# Fitting a nanobody to the charged face of KhpA

How does a binder grip a surface that is both charged and greasy? This site on KhpA, an RNA-binding protein from Candidatus Levybacteria, mixes lysines, an arginine and glutamates with exposed hydrophobic side chains. Burying a charge costs it water, so a binder must offer a partner while also fitting the nonpolar patches.

The target sequence is: MKDKLVTLVKSIVEQEDKVEVEESSEGGVVNLTIKVDPEEIGKVIGKGGKVIKSLRNVMKIAAMKQNIKVFVNLAENPQ

The starting nanobody, 113 residues long, is: QVQLVESGGGLVQPGRSLRLSCAASGYLFRYYGMAWYRQAPGKQRELVASIDFDGDTGYADSVKGRFTISRDNGKNTVYLQMNSLKPEDTAVYYCNVNFSEYWGQGTQVTVSS

Predicted complex (target, then binder):
């Protein structure tokens, strides 16, 4: 799961070397947490959240094929 | 200055219901998941329920069918509806921005006859 999300996020940002995805499982959910250059968080969110919602929807479809539930998260750096 | 403030705890009899609220501020609430954890005396904190930024949910087996997590992005608030409460649900309940260092202060829930 995380390698797919890394590939997608790298296609969105310019600083590809700073893209990381952490994967953890808790409460029956696989959590994928995106880390990017802080200056590029806005690209990952997109206007009106459209980019992050698209990433979530693609990953949920991929997760259904494996019978897992997935959440797509941003690594929080509070502003 | 992420701030999370839980409320709605109290003392109730077994079989009753409570609704917990977690008011969030200081960050872009609508793009982050939230979770409820609980900790009983002498036990490790455990995940109770989680909700992603777009409203999909997950639950611990011990609460499935009895507890419902929800969110209101207009109020920056996450709720935990707790039905059919049991003495085993007695704990301090904490909200958390999903998988972060940001926690609320907790609210005590006590289920006792």
């Amino acid at each position: 799961m995380k390698d797919k999300l890394v590939t997608l996020v790298k296609s969105i940002v310019e600083q590809e070397d700073k893209v990381e995805v952490e994967e953890s499982s808790e409460g029956g959910v696989v959590n994928l947490t995106i880390k990017v250059d802080p200056e590029e968080i806005g690209k990952v969110i997109g206007k009106g959240g459209k980019v992050i919602k698209s990433l979530r929807n693609v990953m949920k479809i991929a997760a259904m094929k494996q019978n897992i539930k997935v959440f797509v998260n941003l690594a929080e750096n509070p502003q | 200055q992420v701030q999370l403030v839980e409320s709605g705890g109290g003392l109730v009899q077994p079989g009753r219901s409570l609704r917990l609220s977690c008011a969030a501020s200081g960050y872009l609430f609508r793009y982050y998941g939230m979770a409820w954890y609980r900790q009983a005396p002498g036990k490790q904190r455990e995940l109770v329920a989680s909700i992603d930024f777009d409203g999909d949910t997950g639950y611990a087996d011990s609460v499935k069918g009895r507890f419902t997590i929800s969110r209101d992005n207009g109020k920056n608030t996450v709720y935990l509806q707790m039905n059919s409460l049991k003495p085993e649900d007695t704990a301090v309940y904490y909200c958390n921005v999903n998988f972060s260092e940001y926690w609320g202060q907790g609210t005590q829930v006590t289920v006792s006859s």

Numbering runs sequentially along each chain, without an antibody scheme. Every structure and outcome here is computed, and none is measured. Each candidate is made from, and compared with, the best design so far.

## CDR1 and CDR2 along the helices and strands

Is binding tighter, looser or the same with Y31->R?

Result: Much looser, by prediction. The binder's tyrosine lies against the target's I45 and G49, and with arginine no reliable pose emerges. A flexible, charged chain probably covers this nonpolar patch poorly.

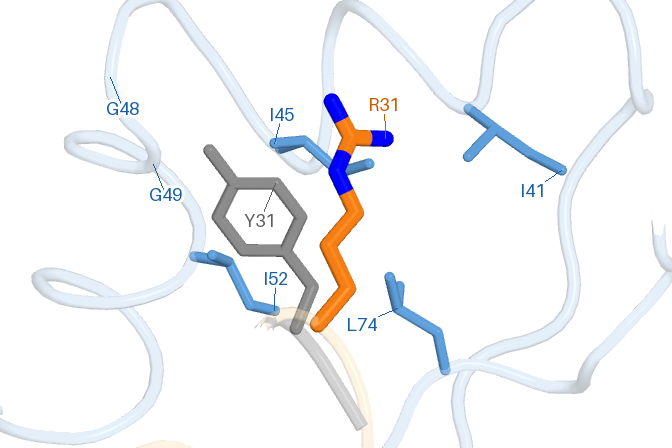
Y31->R laid onto the earlier pose near target I45, G49 and I52, with the old side chain gray, the new one orange and target residues blue. Here and below, any dashes link polar atoms that lie close in one sampled model; the text follows the consensus of the predictions, so the two can differ.

Does D54->E give better affinity than the best design so far?

Result: Yes, better predicted affinity, and it is carried forward. Aspartate forms a salt bridge with the target's R56, whereas glutamate rests against both K53 and R56 without that bridge. Its extra methylene may help it lie along these long, basic side chains.

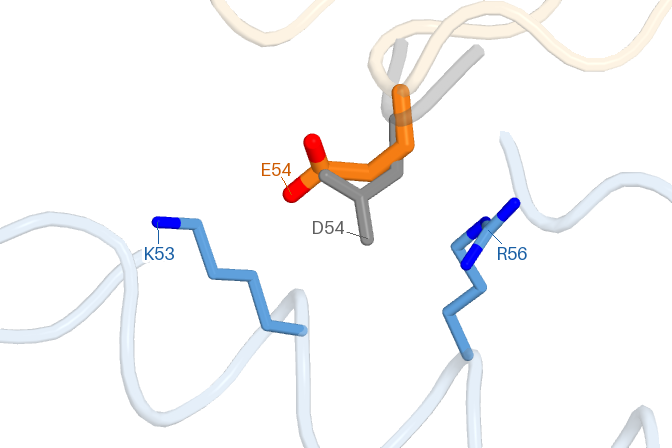
D54->E beside target K53 and R56.

Should Y32->V go into affinity maturation?

Result: Yes; it is predicted to boost binding, and it stays. Tyrosine touches the target's L74 and E76, while valine touches N73. The binder's Y31 and G33 gain backbone hydrogen bonds to target L74 and N73, and its R30 turns from the like-charged K53 to pair with E76. Although binder N98 loses contact with N73, the smaller residue seems to let CDR1 settle against the strand.

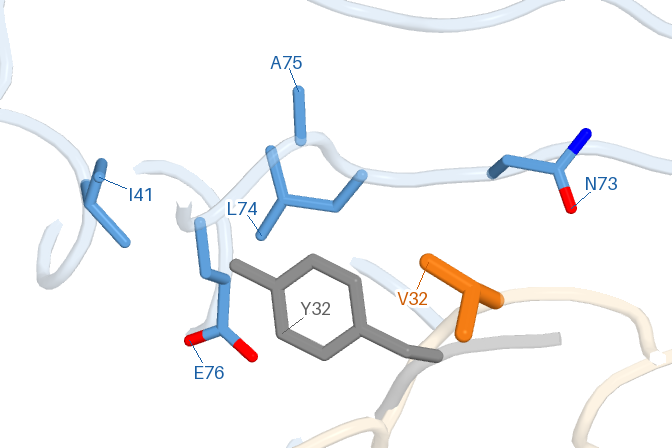
Y32->V near target N73, L74 and E76.

What does Y31->V do to the interaction?

Result: It loosens the modelled interaction greatly. The tyrosine now packs against target I45 and I52 and bonds through its backbone to L74. Valine yields no dependable pose, which suggests that being hydrophobic is insufficient without a ring's reach.

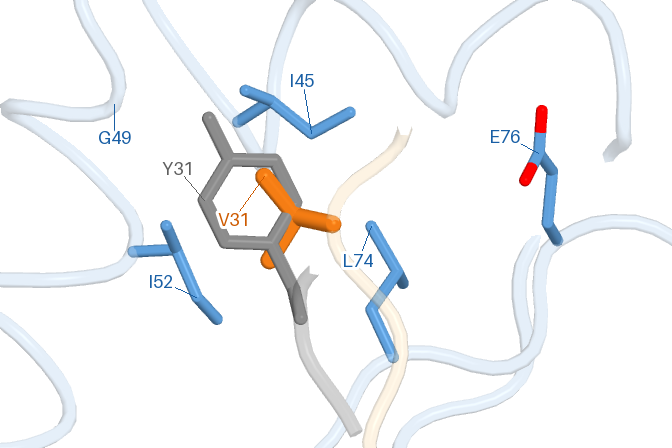
Y31->V near target I45, I52 and L74.

Is binding increased, decreased or unchanged by G33->L?

Result: Sharply decreased, in the prediction. Leucine touches target F71 and N73, but glycine's backbone hydrogen bond to N73 disappears. Despite new contacts elsewhere, the binder's R30 and Y37 lose their bonds to target E76 and E26. A side chain here probably wedges the surfaces out of alignment.

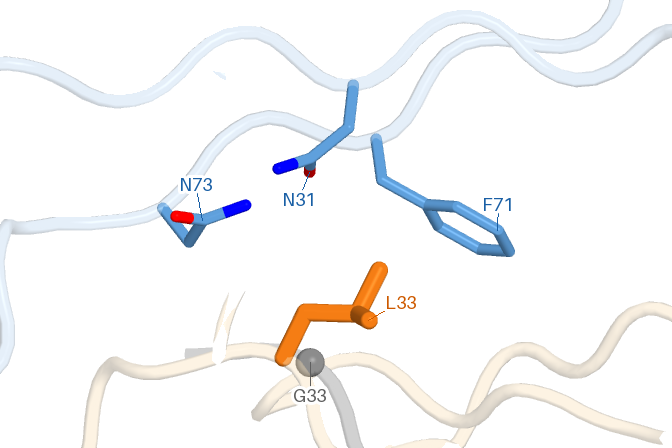
G33->L beside target N31, F71 and N73.

## Around the target's F71 and R56

What is the verdict on F99->W: tighter, looser or the same?

Result: About the same predicted binding, so phenylalanine remains. Tryptophan keeps the contact with target N31 and reaches F71, while binder N98 gains a hydrogen bond to the backbone of L74. Extra contacts need not bring an advantage.

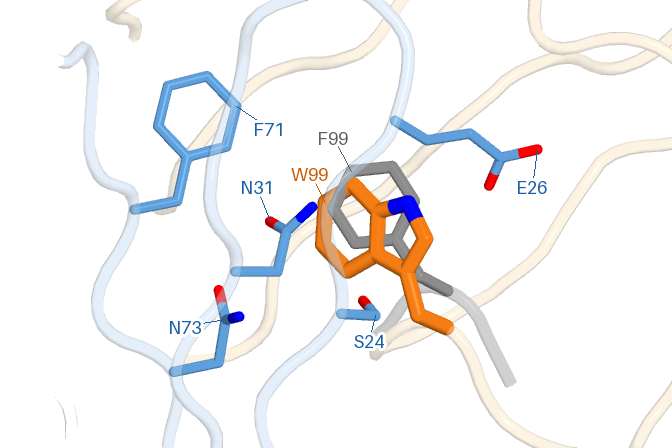
F99->W near target N31 and F71.

Does D56->A improve affinity?

Result: No, predicted affinity is far poorer. Aspartate bridges the target's K60 and K69 and leans on F71. Alanine offers the lysines no countercharge, which plausibly explains why no convincing complex forms.

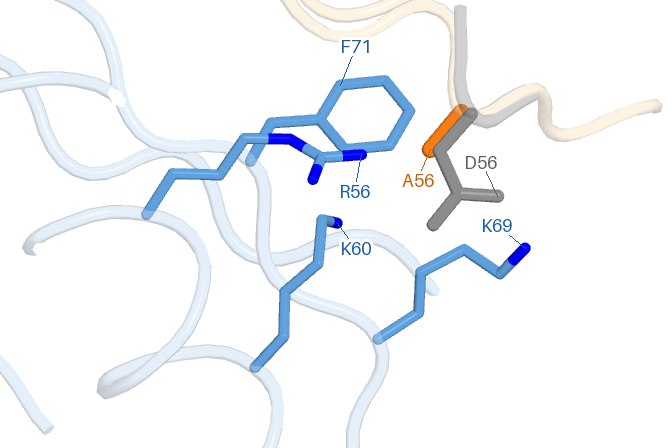
D56->A laid onto the earlier pose near target K60, K69 and F71.

Does F53->V belong in affinity maturation?

Result: No; it is expected to undermine binding badly. Phenylalanine lies against I52, K53 and R56 on a target helix, where even the charged residues offer hydrocarbon stems. Valine is probably too short to span them, and the pose becomes uncertain.

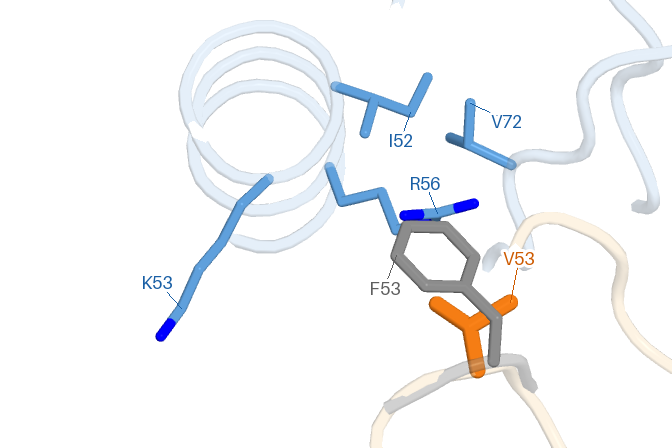
F53->V beside target I52, K53 and R56.

How does D52->E affect the interaction?

Result: It severely loosens the predicted interaction. Aspartate pairs with target R56 and K60 while packing against F71. Glutamate keeps the charge yet gives no trustworthy pose, so length appears to matter too. The substitution that helps at binder position 54 does not transfer here.

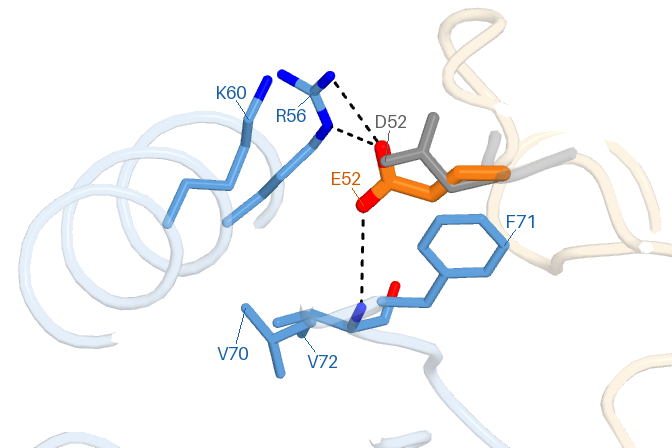
D52->E among target R56, K60 and F71.

## The CDR1 aromatic and the length of CDR2

Does Y31->H increase binding, decrease it or leave it unchanged?

Result: Predicted binding decreases. Histidine keeps tyrosine's contacts with target I45, I52 and L74, and adds a hydrogen bond to E76. It preserves a pose where arginine and valine do not, but its smaller, more polar ring may cover the isoleucines less well.

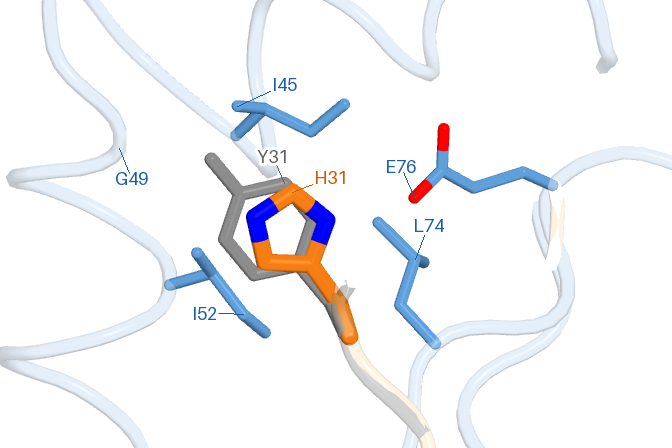
Y31->H near target I45, I52, L74 and E76.

Taken together, do D52->K and G58->N make binding tighter, looser or the same?

Result: Much looser, as modelled, with no reliable pose. Lysine puts a positive charge where aspartate pairs with target R56 and K60, and asparagine replaces a glycine that grazes F71. Repulsion is a likely cause, but this candidate cannot separate the two substitutions.

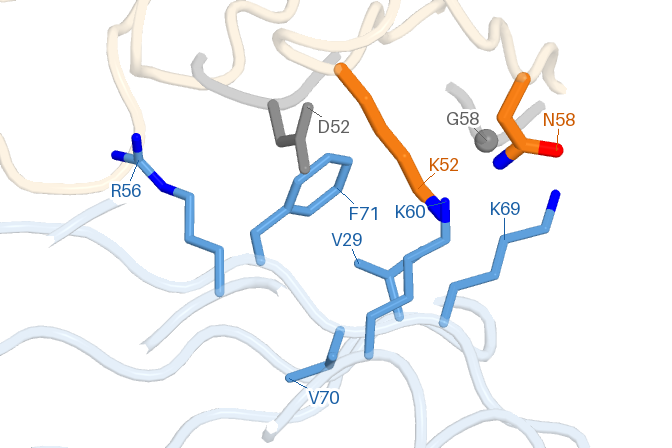
D52->K and G58->N near target R56, K60, K69 and F71.

Is affinity better with I51->F?

Result: No, computed affinity is much poorer. Both side chains only brush target F71, so the damage looks indirect. The binder's D52 loses its bridge to target K60, its D56 trades K69 for R56, and its F99 leaves N31. The larger ring may distort CDR2.

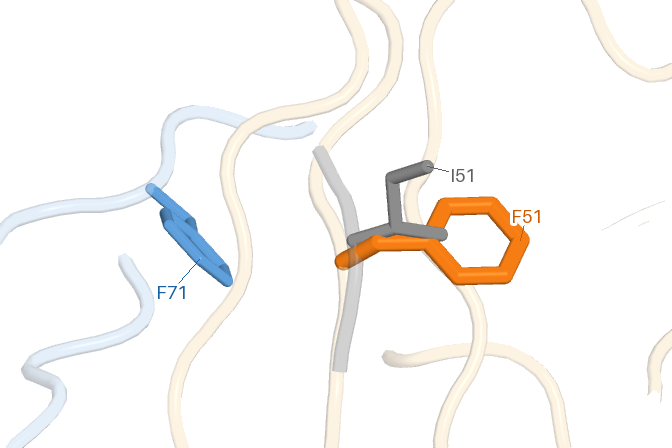
I51->F near target F71.

Should G58->A join the maturation round?

Result: Yes; it is predicted to help binding and is carried forward. Glycine skims target F71, and alanine lightly touches V29 and K69 as well. The methyl may fill a small gap or steady the backbone, though such faint contacts cannot settle the reason.

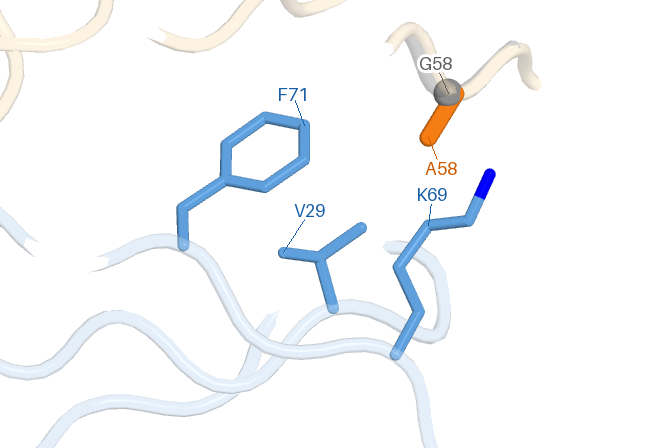
G58->A near target V29, K69 and F71.

What becomes of the interaction with D56->T?

Result: It loosens, according to the prediction. Threonine still touches target F71 and hydrogen-bonds to R56, but the bridges to K60 and K69 vanish. The binder's D52 and E54 also lose bridges, to target K60 and K53 respectively. A hydroxyl seems to recover part of what alanine gives up, without replacing the charge.

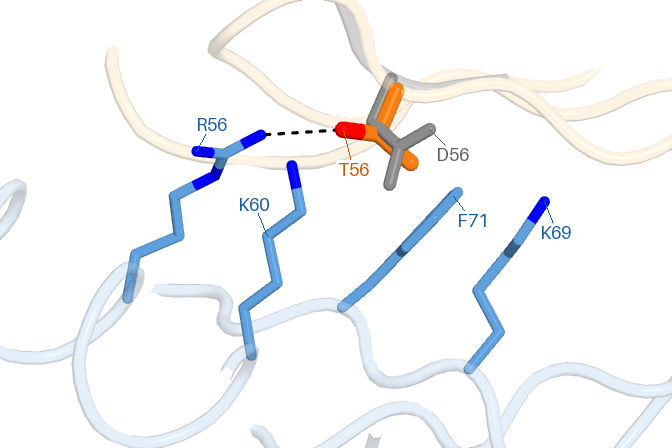
D56->T among target R56, K60, K69 and F71.

How should T57->D be classed: binding increased, decreased or unchanged?

Result: Essentially unchanged in the model, so threonine stays. Both residues hydrogen-bond to target K69 through their backbone, which may explain the tolerance. Binder D56 gains packing on target K60, while binder V32 slips off N73.

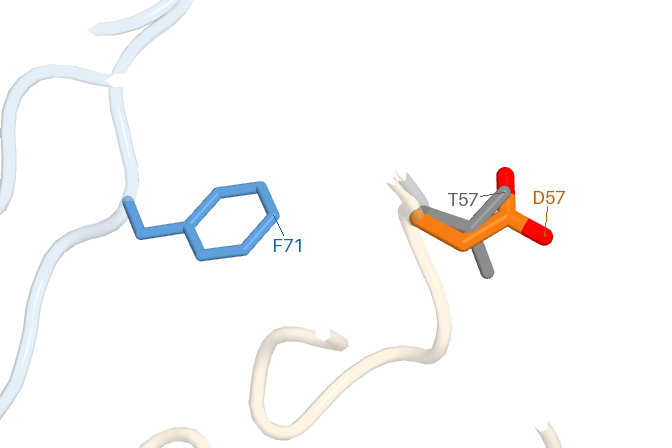
T57->D near target F71.

Does F53->Y bind tighter, looser or the same?

Result: Far looser, by prediction, and without a credible pose. Only a hydroxyl is added to the ring that sits against target I52, K53 and R56. Together with valine, this suggests a snug site that wants a full ring but cannot accommodate a polar tip.

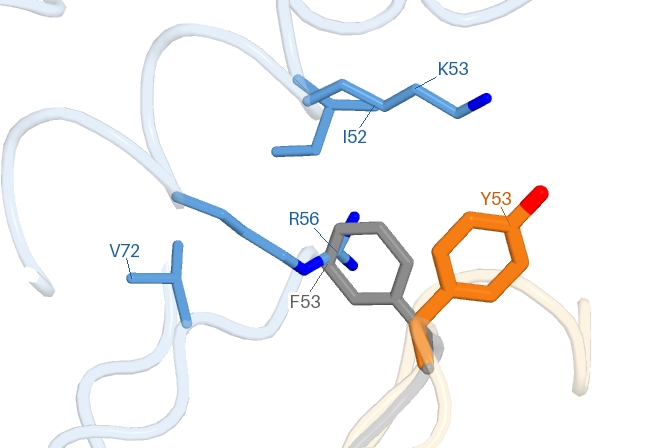
F53->Y beside target I52, K53, R56 and V72.

## CDR3 and the neighbouring loops

Does N98->R raise affinity above the best design so far?

Result: No, expected affinity is far poorer. Asparagine's hydrogen bond to target N31 gives way to a salt bridge with E26. Some contacts appear elsewhere, but the binder's R30, V32 and D52 lose theirs with target E76, N73 and K60, respectively. The long arginine may reach its partner at the expense of the wider fit.

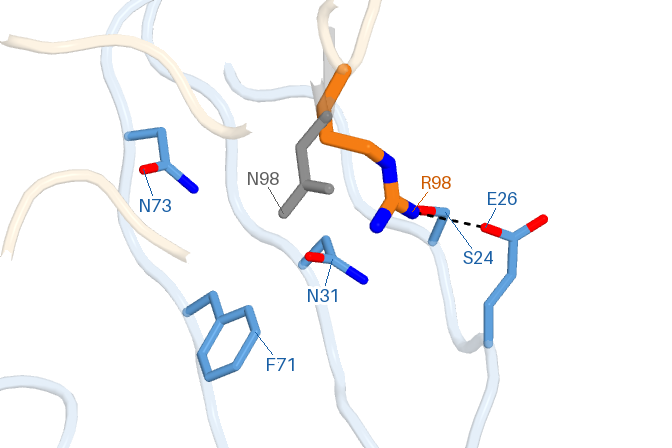
N98->R near target E26 and N31.

Should Y27->F and F99->M enter affinity maturation together?

Result: Yes; the pair is predicted to boost binding, and both are kept. Binder position 27 goes from packing on target P78 to just brushing E76. At position 99, phenylalanine by now touches target T33, whereas methionine lies along S24, S25, E26 and N31. Binder F53 also gains target V72, although binder R30 leaves E76 and again sits near K53. Methionine's flexibility may suit the strand surface, but neither substitution is tested alone.

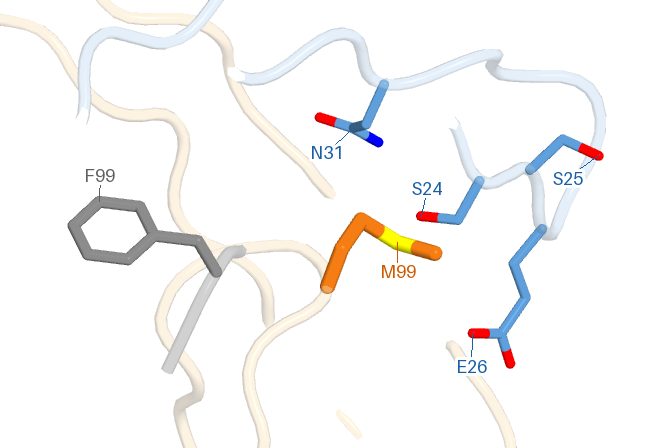
F99->M near target S24, S25, E26 and N31, with the old binder laid onto the new pose.

What does D52->W do to the interaction?

Result: It greatly loosens the predicted interaction, leaving no dependable pose. Tryptophan removes the charge that pairs with target R56 and K60 and adds bulk beside F71. Every replacement tried here is larger than aspartate, consistent with a site that needs a short acid.

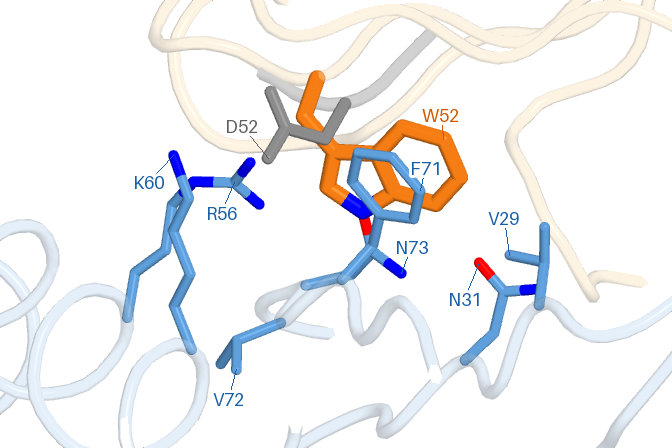
D52->W near target R56, K60 and F71.

## The assembled interface

The best design overall carries Y27->F, Y32->V, D54->E, G58->A and F99->M. It is predicted to bind far better than the starting nanobody, with a confidently modelled interface.

Its sequence is: QVQLVESGGGLVQPGRSLRLSCAASGFLFRYVGMAWYRQAPGKQRELVASIDFEGDTAYADSVKGRFTISRDNGKNTVYLQMNSLKPEDTAVYYCNVNMSEYWGQGTQVTVSS

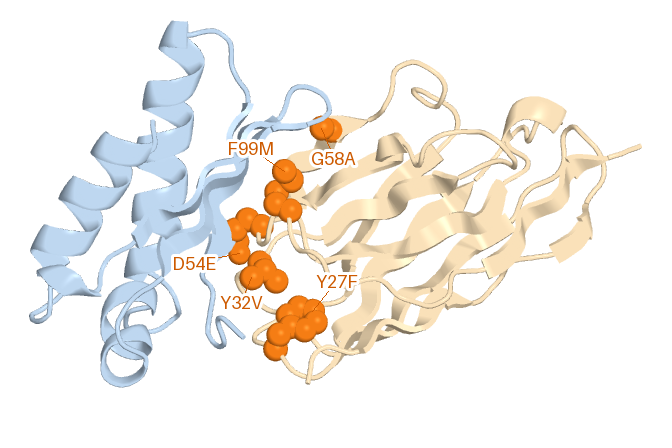
The whole final complex, with the target pale blue, the binder pale orange and the side chains that differ from the start as orange spheres.

What does this target want from a binder? The predictions favor aspartates at binder positions 52 and 56, facing the target's R56, K60 and K69 beside F71, with the longer glutamate at 54. They favor tyrosine at 31 over the target's I45 and I52, and phenylalanine at 53 against the helix. Small side chains suit the approach to the strands: valine at 32, glycine at 33 and alanine at 58.

Along the target's strands, the favored design keeps its N98 against N31 and its framework Y37 and L47 against E26, though those framework positions are untested. Methionine at 99 is supported only together with phenylalanine at 27, and position 57 tolerates threonine or aspartate.

The predictions argue against adding bulk at binder positions 33, 51, 52 or 98, removing the charge at 52 or 56, and altering the rings at 31 and 53. They give little reason to chase a new contact that disturbs those already in place.